Q: The target is a recombinase from Maribacter, possibly just one domain of it. What site does the binder face?

Target: MNQKTLSVLFYLNKSKVNSKGVCPIKCRMTFNKRRKEFSTGEFIGSLEWNAKKQKTYSNTIANQQINLQLEIISVNIKKAYLQLQMLDVAFGVEKYLLNT

Starting binder: EEITPEEFEKRFGPRQFEIMFENFRSNWRASRRARRGARPDDDDDDDDDDAPIDDETLREIFQFLLVVAYLMRREARRRQ

Predicted complex (target, then binder):
């Protein structure tokens, strides 16, 4: 039985706190045993990060904007993932790829 | 089974890859542009750790997703 699906997670890189006390927010994509991590370009203080929900506490407009950006990143990743799967169905990928 | 980027392009077509990557990149950039206008008064980004996600990173993200989709397709075919 496999649950080989794409997982998208957000977490803080607490080992890289800048002088203002904020940490970079990282994204990790996981499929099976493959991982890819990248920086989201967003930063937050560790006390303002809800690790269980993988987002900031939505107590300020700035924190809400960060949460929106993280959601946009997740949606963009999952949309691209679905489009790549649909390639096999919508465009006859097997016929196209195997004949080339 | 290992697949090189060149083998992948041969099987999926280089035009198909670039079209899909450009769409992915364009959507990503459009979403970040909406955020960009939210903080013009603190124009100085004093954090030098993480620049905005550059094109190289976006390509790596997309390539990761492409490999995942390809592996799922290969696994589905081997099962029937």
């Amino acid at each position: 039985m496999n649950q080989k699906t794409l997982s998208v997670l957000f977490y803080l890189n607490k080992s890289k706190v800048n002088s203002k006390g904020v940490c970079p927010i990282k994204c990790r994509m996981t499929f099976n045993k493959r991982r890819k991590e990248f920086s989201t370009g967003e930063f937050i203080g560790s006390l303002e990060w809800n690790a269980k929900k993988q987002k900031t506490y939505s107590n300020t407009i700035a924190n809400q904007q960060i949460n929106l950006q993280l959601e946009i990143i997740s949606v963009n990743i999952k949309k691209a993932y679905l489009q790549l799967q649909m390639l096999d169905v919508a465009f006859g990928v097997e016929k196209y790829l195997l004949n080339t | 089974e290992e697949i090189t980027p060149e083998e992948f392009e041969k099987r999926f077509g280089p035009r198909q890859f670039e079209i899909m990557f450009e769409n992915f990149r364009s959507n990503w950039r459009a979403s970040r542009r909406a955020r960009r206008g939210a903080r013009p008064d603190d124009d100085d980004d004093d954090d030098d750790d993480d620049a905005p996600i550059d094109d190289e990173t976006l390509r790596e993200i997309f390539q990761f997703l492409l490999v995942v989709a390809y592996l799922m397709r290969r696994e589905a075919r081997r099962r029937q």

A: A surface of helices, strands and loops, with hydrophobic side chains among charged ones. The minibinder meets it with two helices and their connecting loop. Nothing here is measured: structures and binding effects all come from computation. Each mutant is built on and compared with the best design so far, and its substitutions are kept only if it takes that place.

Q: What does W28F/T57S/I61Y do?

A: Computed binding goes down sharply. The binder's W28, T57 and I61 all originally rest against target F38, so reshaping them together may spoil that fit. The mutant cannot be placed reliably, leaving its contacts unknown.

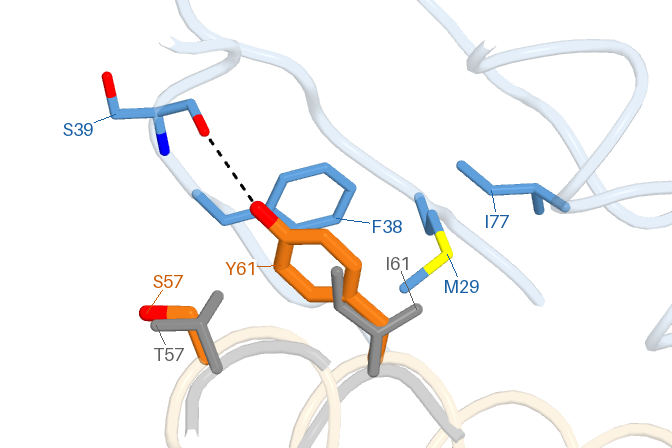
I61Y and T57S near target M29 and F38, with old side chains gray, new ones orange and target residues blue. Dashes in these pictures mark polar contacts in a single prediction; a bond that most other predictions lack is treated as absent in the text.

Q: And R32Y/R35L/F64V?

A: It is predicted to be harmless. Both first-helix arginines give up salt bridges to target E42, and V64 keeps only target M29 and K36. The binder shifts, and new contacts may compensate: L35 meets target L68, and binder R77 pairs with target D88.

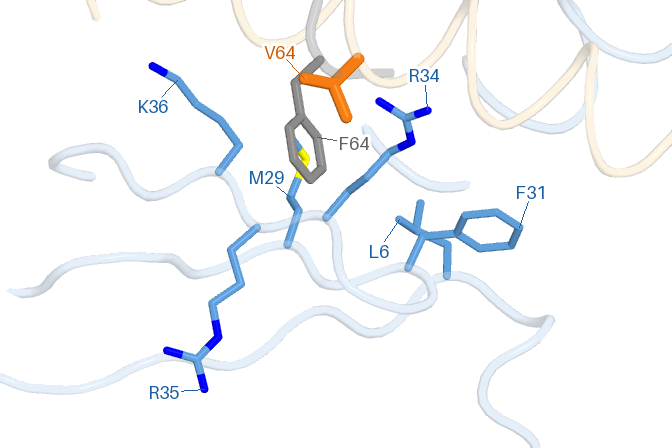
F64V beside target M29, R34 and K36.

Q: What about F24A/D50S/F62V?

A: The modelled interface deteriorates. A24 no longer reaches target A80, and V62 only grazes target L84, while S50 still meets target F43. Losing the two rings' packing is the likely cost.

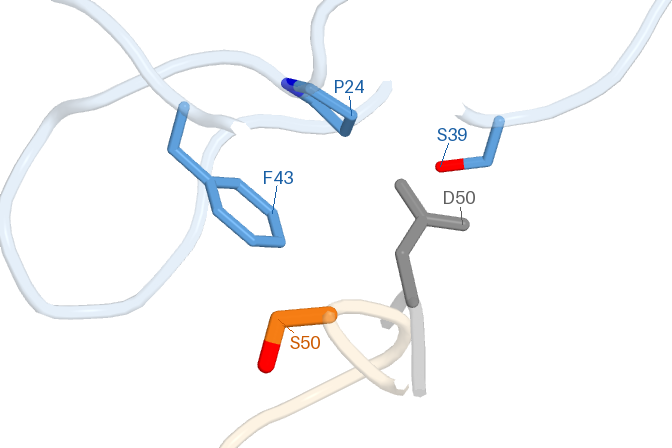
D50S beside target P24, S39 and F43.

Q: How does K10Q/F12I/L65F fare?

A: It is expected to be a weaker binder. Position 10 stays unengaged and I12 gains target V93. On the second helix, F65 reaches beyond target L6 and I77 to M29 and Y81, but the binder moves, perhaps because the ring crowds this spot.

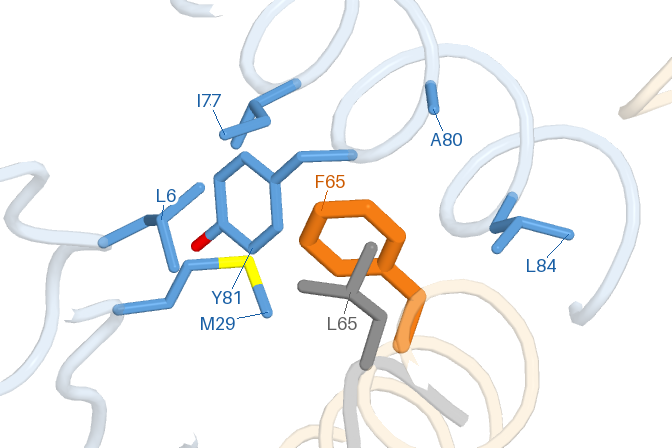
L65F among target L6, M29, I77 and Y81.

Q: Next, F12L/N27L/L66I?

A: Computed binding holds steady. Positions 12 and 27 have little target contact to lose, and the similarly sized I66 still lies against target L84, despite a shift in pose.

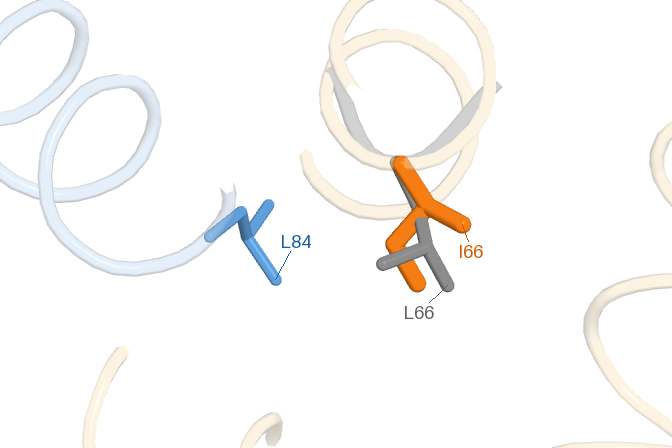
L66I beside target L84.

Q: And W28N/F62V/F64M?

A: This set is predicted to be harmful. Small, polar N28 abandons the tryptophan's hydrophobic bed of target F38, I73 and I77, and V62 leaves target L84. M64 retains the phenylalanine's partners in a shifted pose, so the other two are likelier causes.

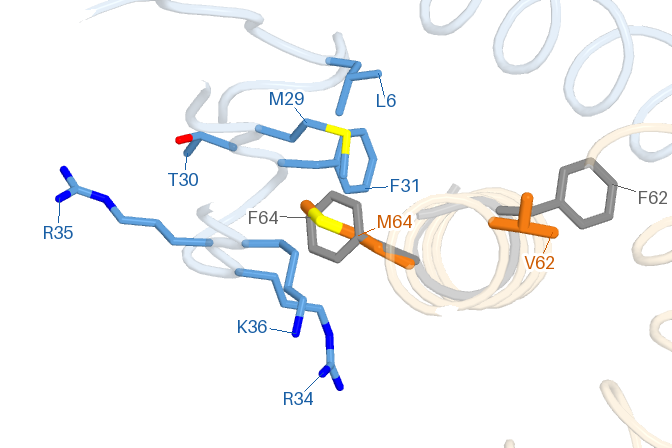
F64M and F62V, with target M29, F31 and K36.

Q: What comes of W28L/I53L/L65Y?

A: The modelled interface deteriorates badly. L28 keeps only target I73, and loop residue L53 loses target T40. Y65 hydrogen-bonds to the backbone of target I77, but binder F62 and L66 come off target L84. A smaller side chain at 28 and a larger one at 65 may unseat the helices.

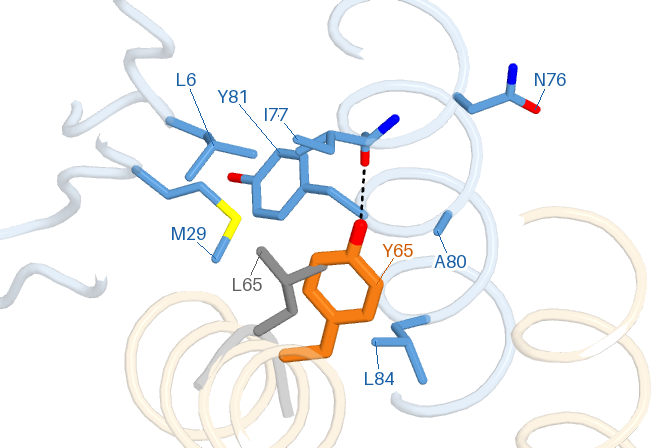
L65Y among target L6, I77 and A80.

Q: What about I61A/F64V/L71Y?

A: A much weaker binder is expected, with no trustworthy pose. The original residues cover target M29, F38 and R34. F64V was tolerated in other company, which casts suspicion on I61A, L71Y or the combination.

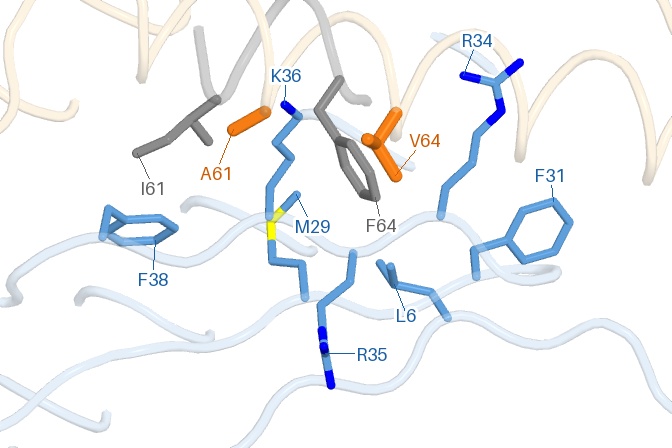
F64V and I61A near target M29, K36 and F38.

Q: And R35K/E60D/L71A?

A: These are predicted to be harmless. K35 trades the salt bridge with target E42 for contact with target L68 and I72. The shorter D60 touches target K36 without a salt bridge, and A71 scarcely reaches target R34. These pairings appear dispensable.

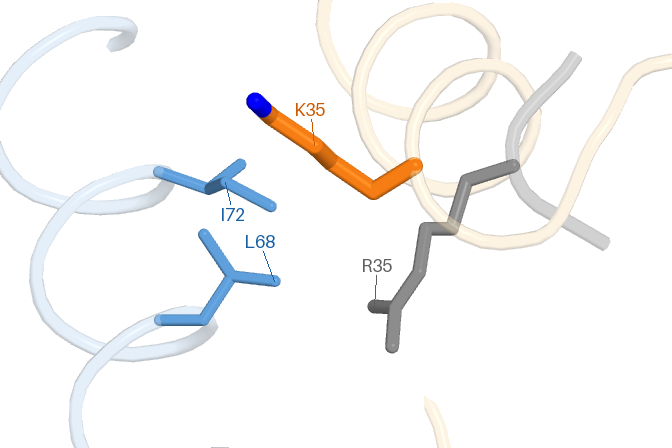
R35K near target L68 and I72, with the old binder overlaid on the new pose.

Q: How does F12L/I53A/R73Q fare?

A: Computed binding goes up, making this the best design so far. Q73 exchanges a salt bridge with target D88 for hydrogen bonds to the backbone of target L87, V89 and A90, which suit its amide. A53 releases target F38 and T40, while nearby binder D50 gains a salt bridge to target K16. L12 stays unengaged. Either rearrangement could explain the gain.

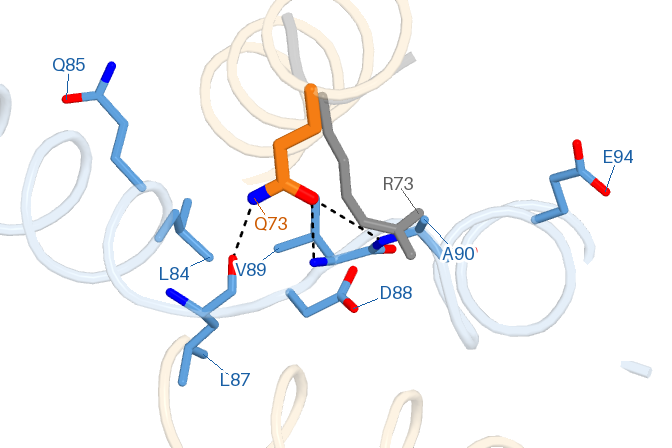
R73Q beside target L87, D88, V89 and A90.

Q: From that design, E18D/D50H/V68L?

A: The modelled interface is about as good as before. Position 18 loses only a faint contact, and L68 keeps target F31 and Y81. H50 retains target F43 but drops the bonds to target K16 and S39, suggesting those are not essential.

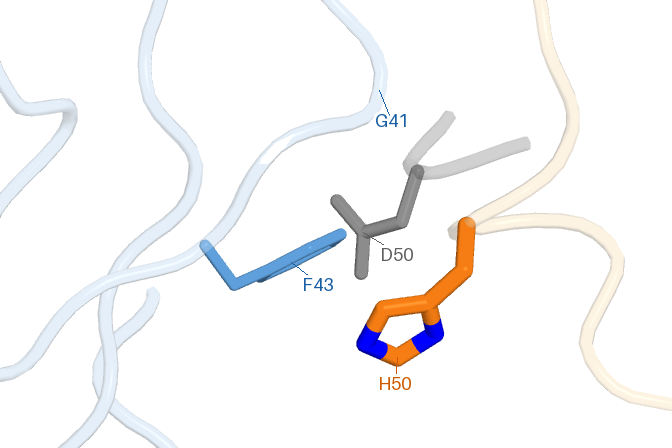
D50H near target G41 and F43, with the old binder overlaid on the new pose.

Q: What about R32L/F64Y/L65K?

A: Computed binding drops steeply, and no dependable pose emerges. L32 cannot form arginine's bridge to target E42, and Y64 adds a hydroxyl near target M29. K65 puts a charge where leucine met target L6 and I77, plausibly the greatest cost.

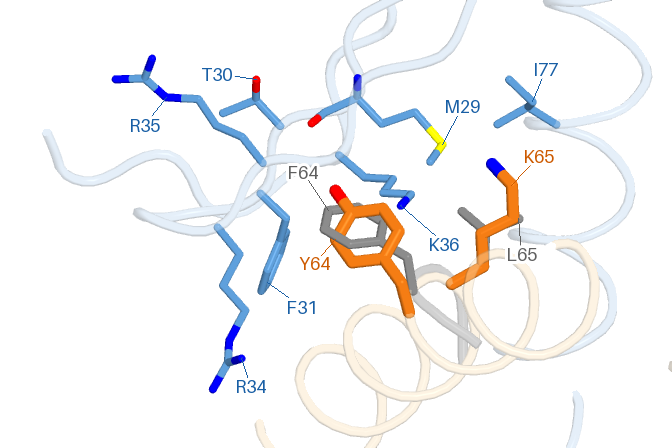
F64Y and L65K near target M29 and I77, with the mutant overlaid on the earlier pose.

Q: And S31N/E60L/F64H?

A: It is predicted to be very harmful. N31 preserves a hydrogen bond to target N76, but L60 leaves target K36, and the more polar H64 loses target T30 and R35. Earlier mutants tolerated trimming 60 or 64, so lost contacts alone hardly explain so large a fall.

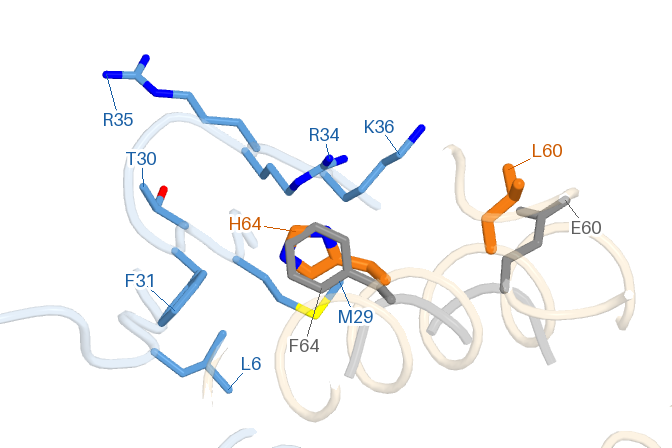
F64H and E60L near target M29, R34 and K36.

Q: What does Q16H/F21T/L66Y do?

A: It is expected to bind more weakly. Positions 16 and 21 lose only glancing contacts. Y66 keeps target L84 and V89 but loses V93 and Y96, so tyrosine may fit this hydrophobic patch less well than leucine.

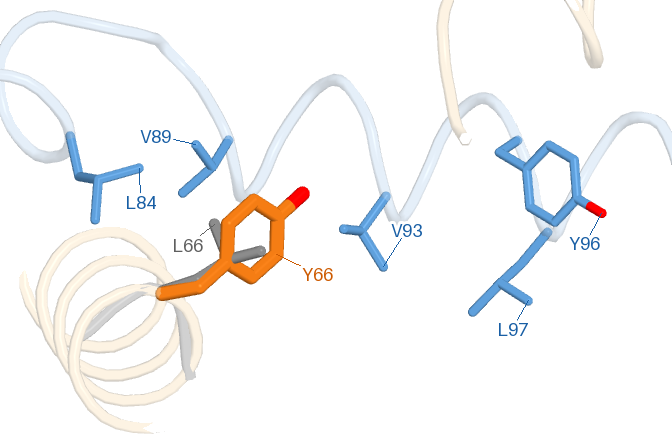
L66Y among target L84, V89, V93 and Y96.

Q: Next, N27E/P52G/Y70V?

A: The modelled interface deteriorates. E27 gains a salt bridge to target K79, but V70 no longer reaches target A90 and V93. With flexible G52, the loop loses its bridges to target K16, and the pose shifts.

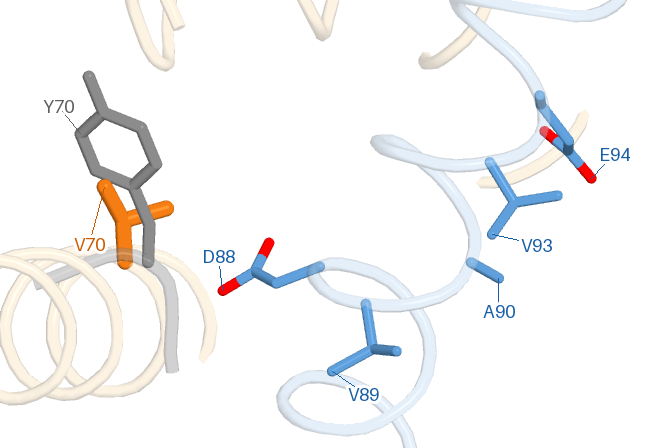
Y70V near target V89, A90 and V93.

Q: And E2D/N27E/V68S?

A: A stronger binder is expected, and it becomes the best design so far. E27 again pairs with target K79. S68 stays against target F31 and Y81, and its hydroxyl allows a hydrogen bond to target R34. D2 makes no lasting contact. The new polar pairs probably help, though neither is tested alone.

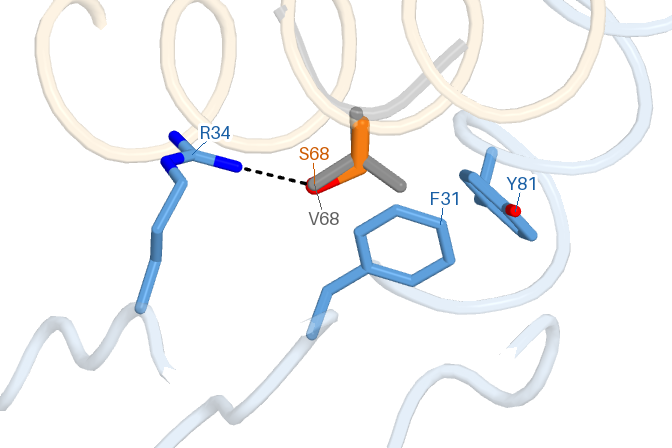
V68S beside target F31, R34 and Y81.

Q: From there, R11L/Q16R/S68A?

A: Computed binding goes down. L11 gains target V93 and Y96, and R16 only brushes target L87. A68 keeps its packing but cannot hydrogen-bond to target R34, which fits a role for serine's hydroxyl without proving it.

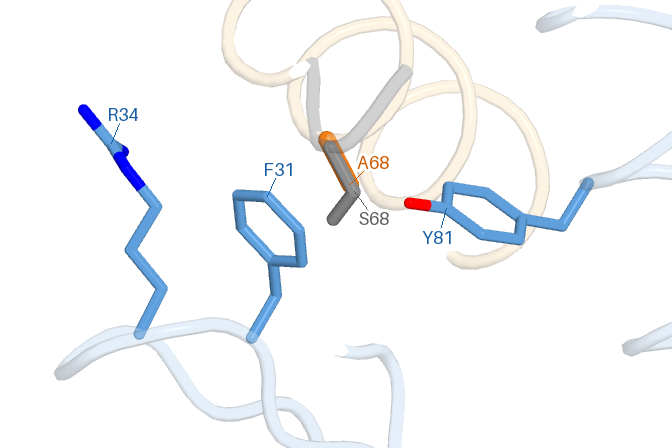
S68A beside target F31, R34 and Y81.

Q: What about K10R/R35V/P52G?

A: Computed binding is essentially unchanged. R10 is unengaged, and V35 swaps the bridge to target E42 for packing against target L68 and I72. The loop again loses its bridges to target K16, hinting that Y70V was the costlier change when P52G appeared before.

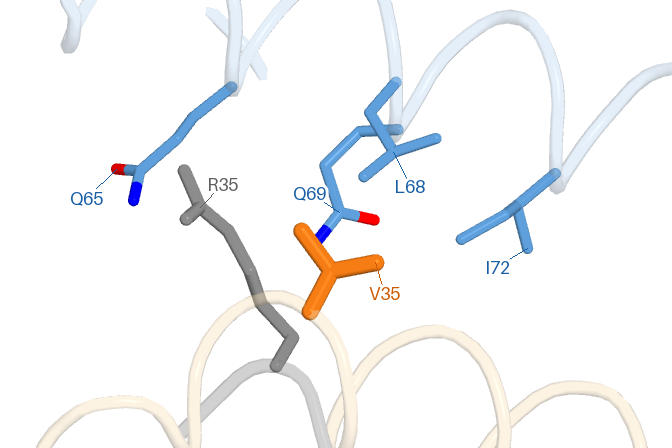
R35V near target L68, Q69 and I72, with the old binder overlaid on the new pose.

Q: Which design is best overall?

A: The one carrying F12L/I53A/R73Q and E2D/N27E/V68S. It is expected to be a much stronger binder than the start, with a confidently modelled interface.

Final binder: EDITPEEFEKRLGPRQFEIMFENFRSEWRASRRARRGARPDDDDDDDDDDAPADDETLREIFQFLLVSAYLMQREARRRQ

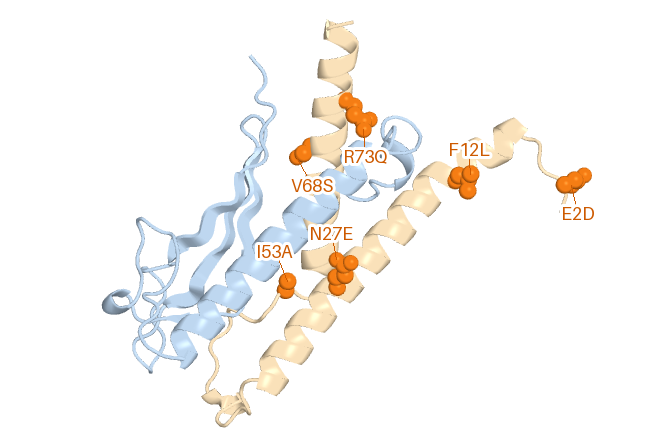
The final complex, with the target pale blue, the binder pale orange and side chains changed from the start as orange spheres.

Q: What does this target want from a binder?

A: The predictions favor a closely fitted hydrophobic core: binder W28 and I61 against target F38, L65 against target L6 and I77, and F24 against target A80. Binder F62, L66 and Y70 cover the patch around target L84 and V93, while F64 spans target M29 and K36.

Around that core they favor an acid at 27 for target K79, a small hydroxyl at 68 for target R34, and an amide at 73 for the backbone around target V89. Binder position 35 accepts varied side chains, and the loop's salt bridges seem optional.

They disfavor shrinking 28 or 62, resizing 61, and placing a ring or charge at 65, though each was tried only alongside other substitutions.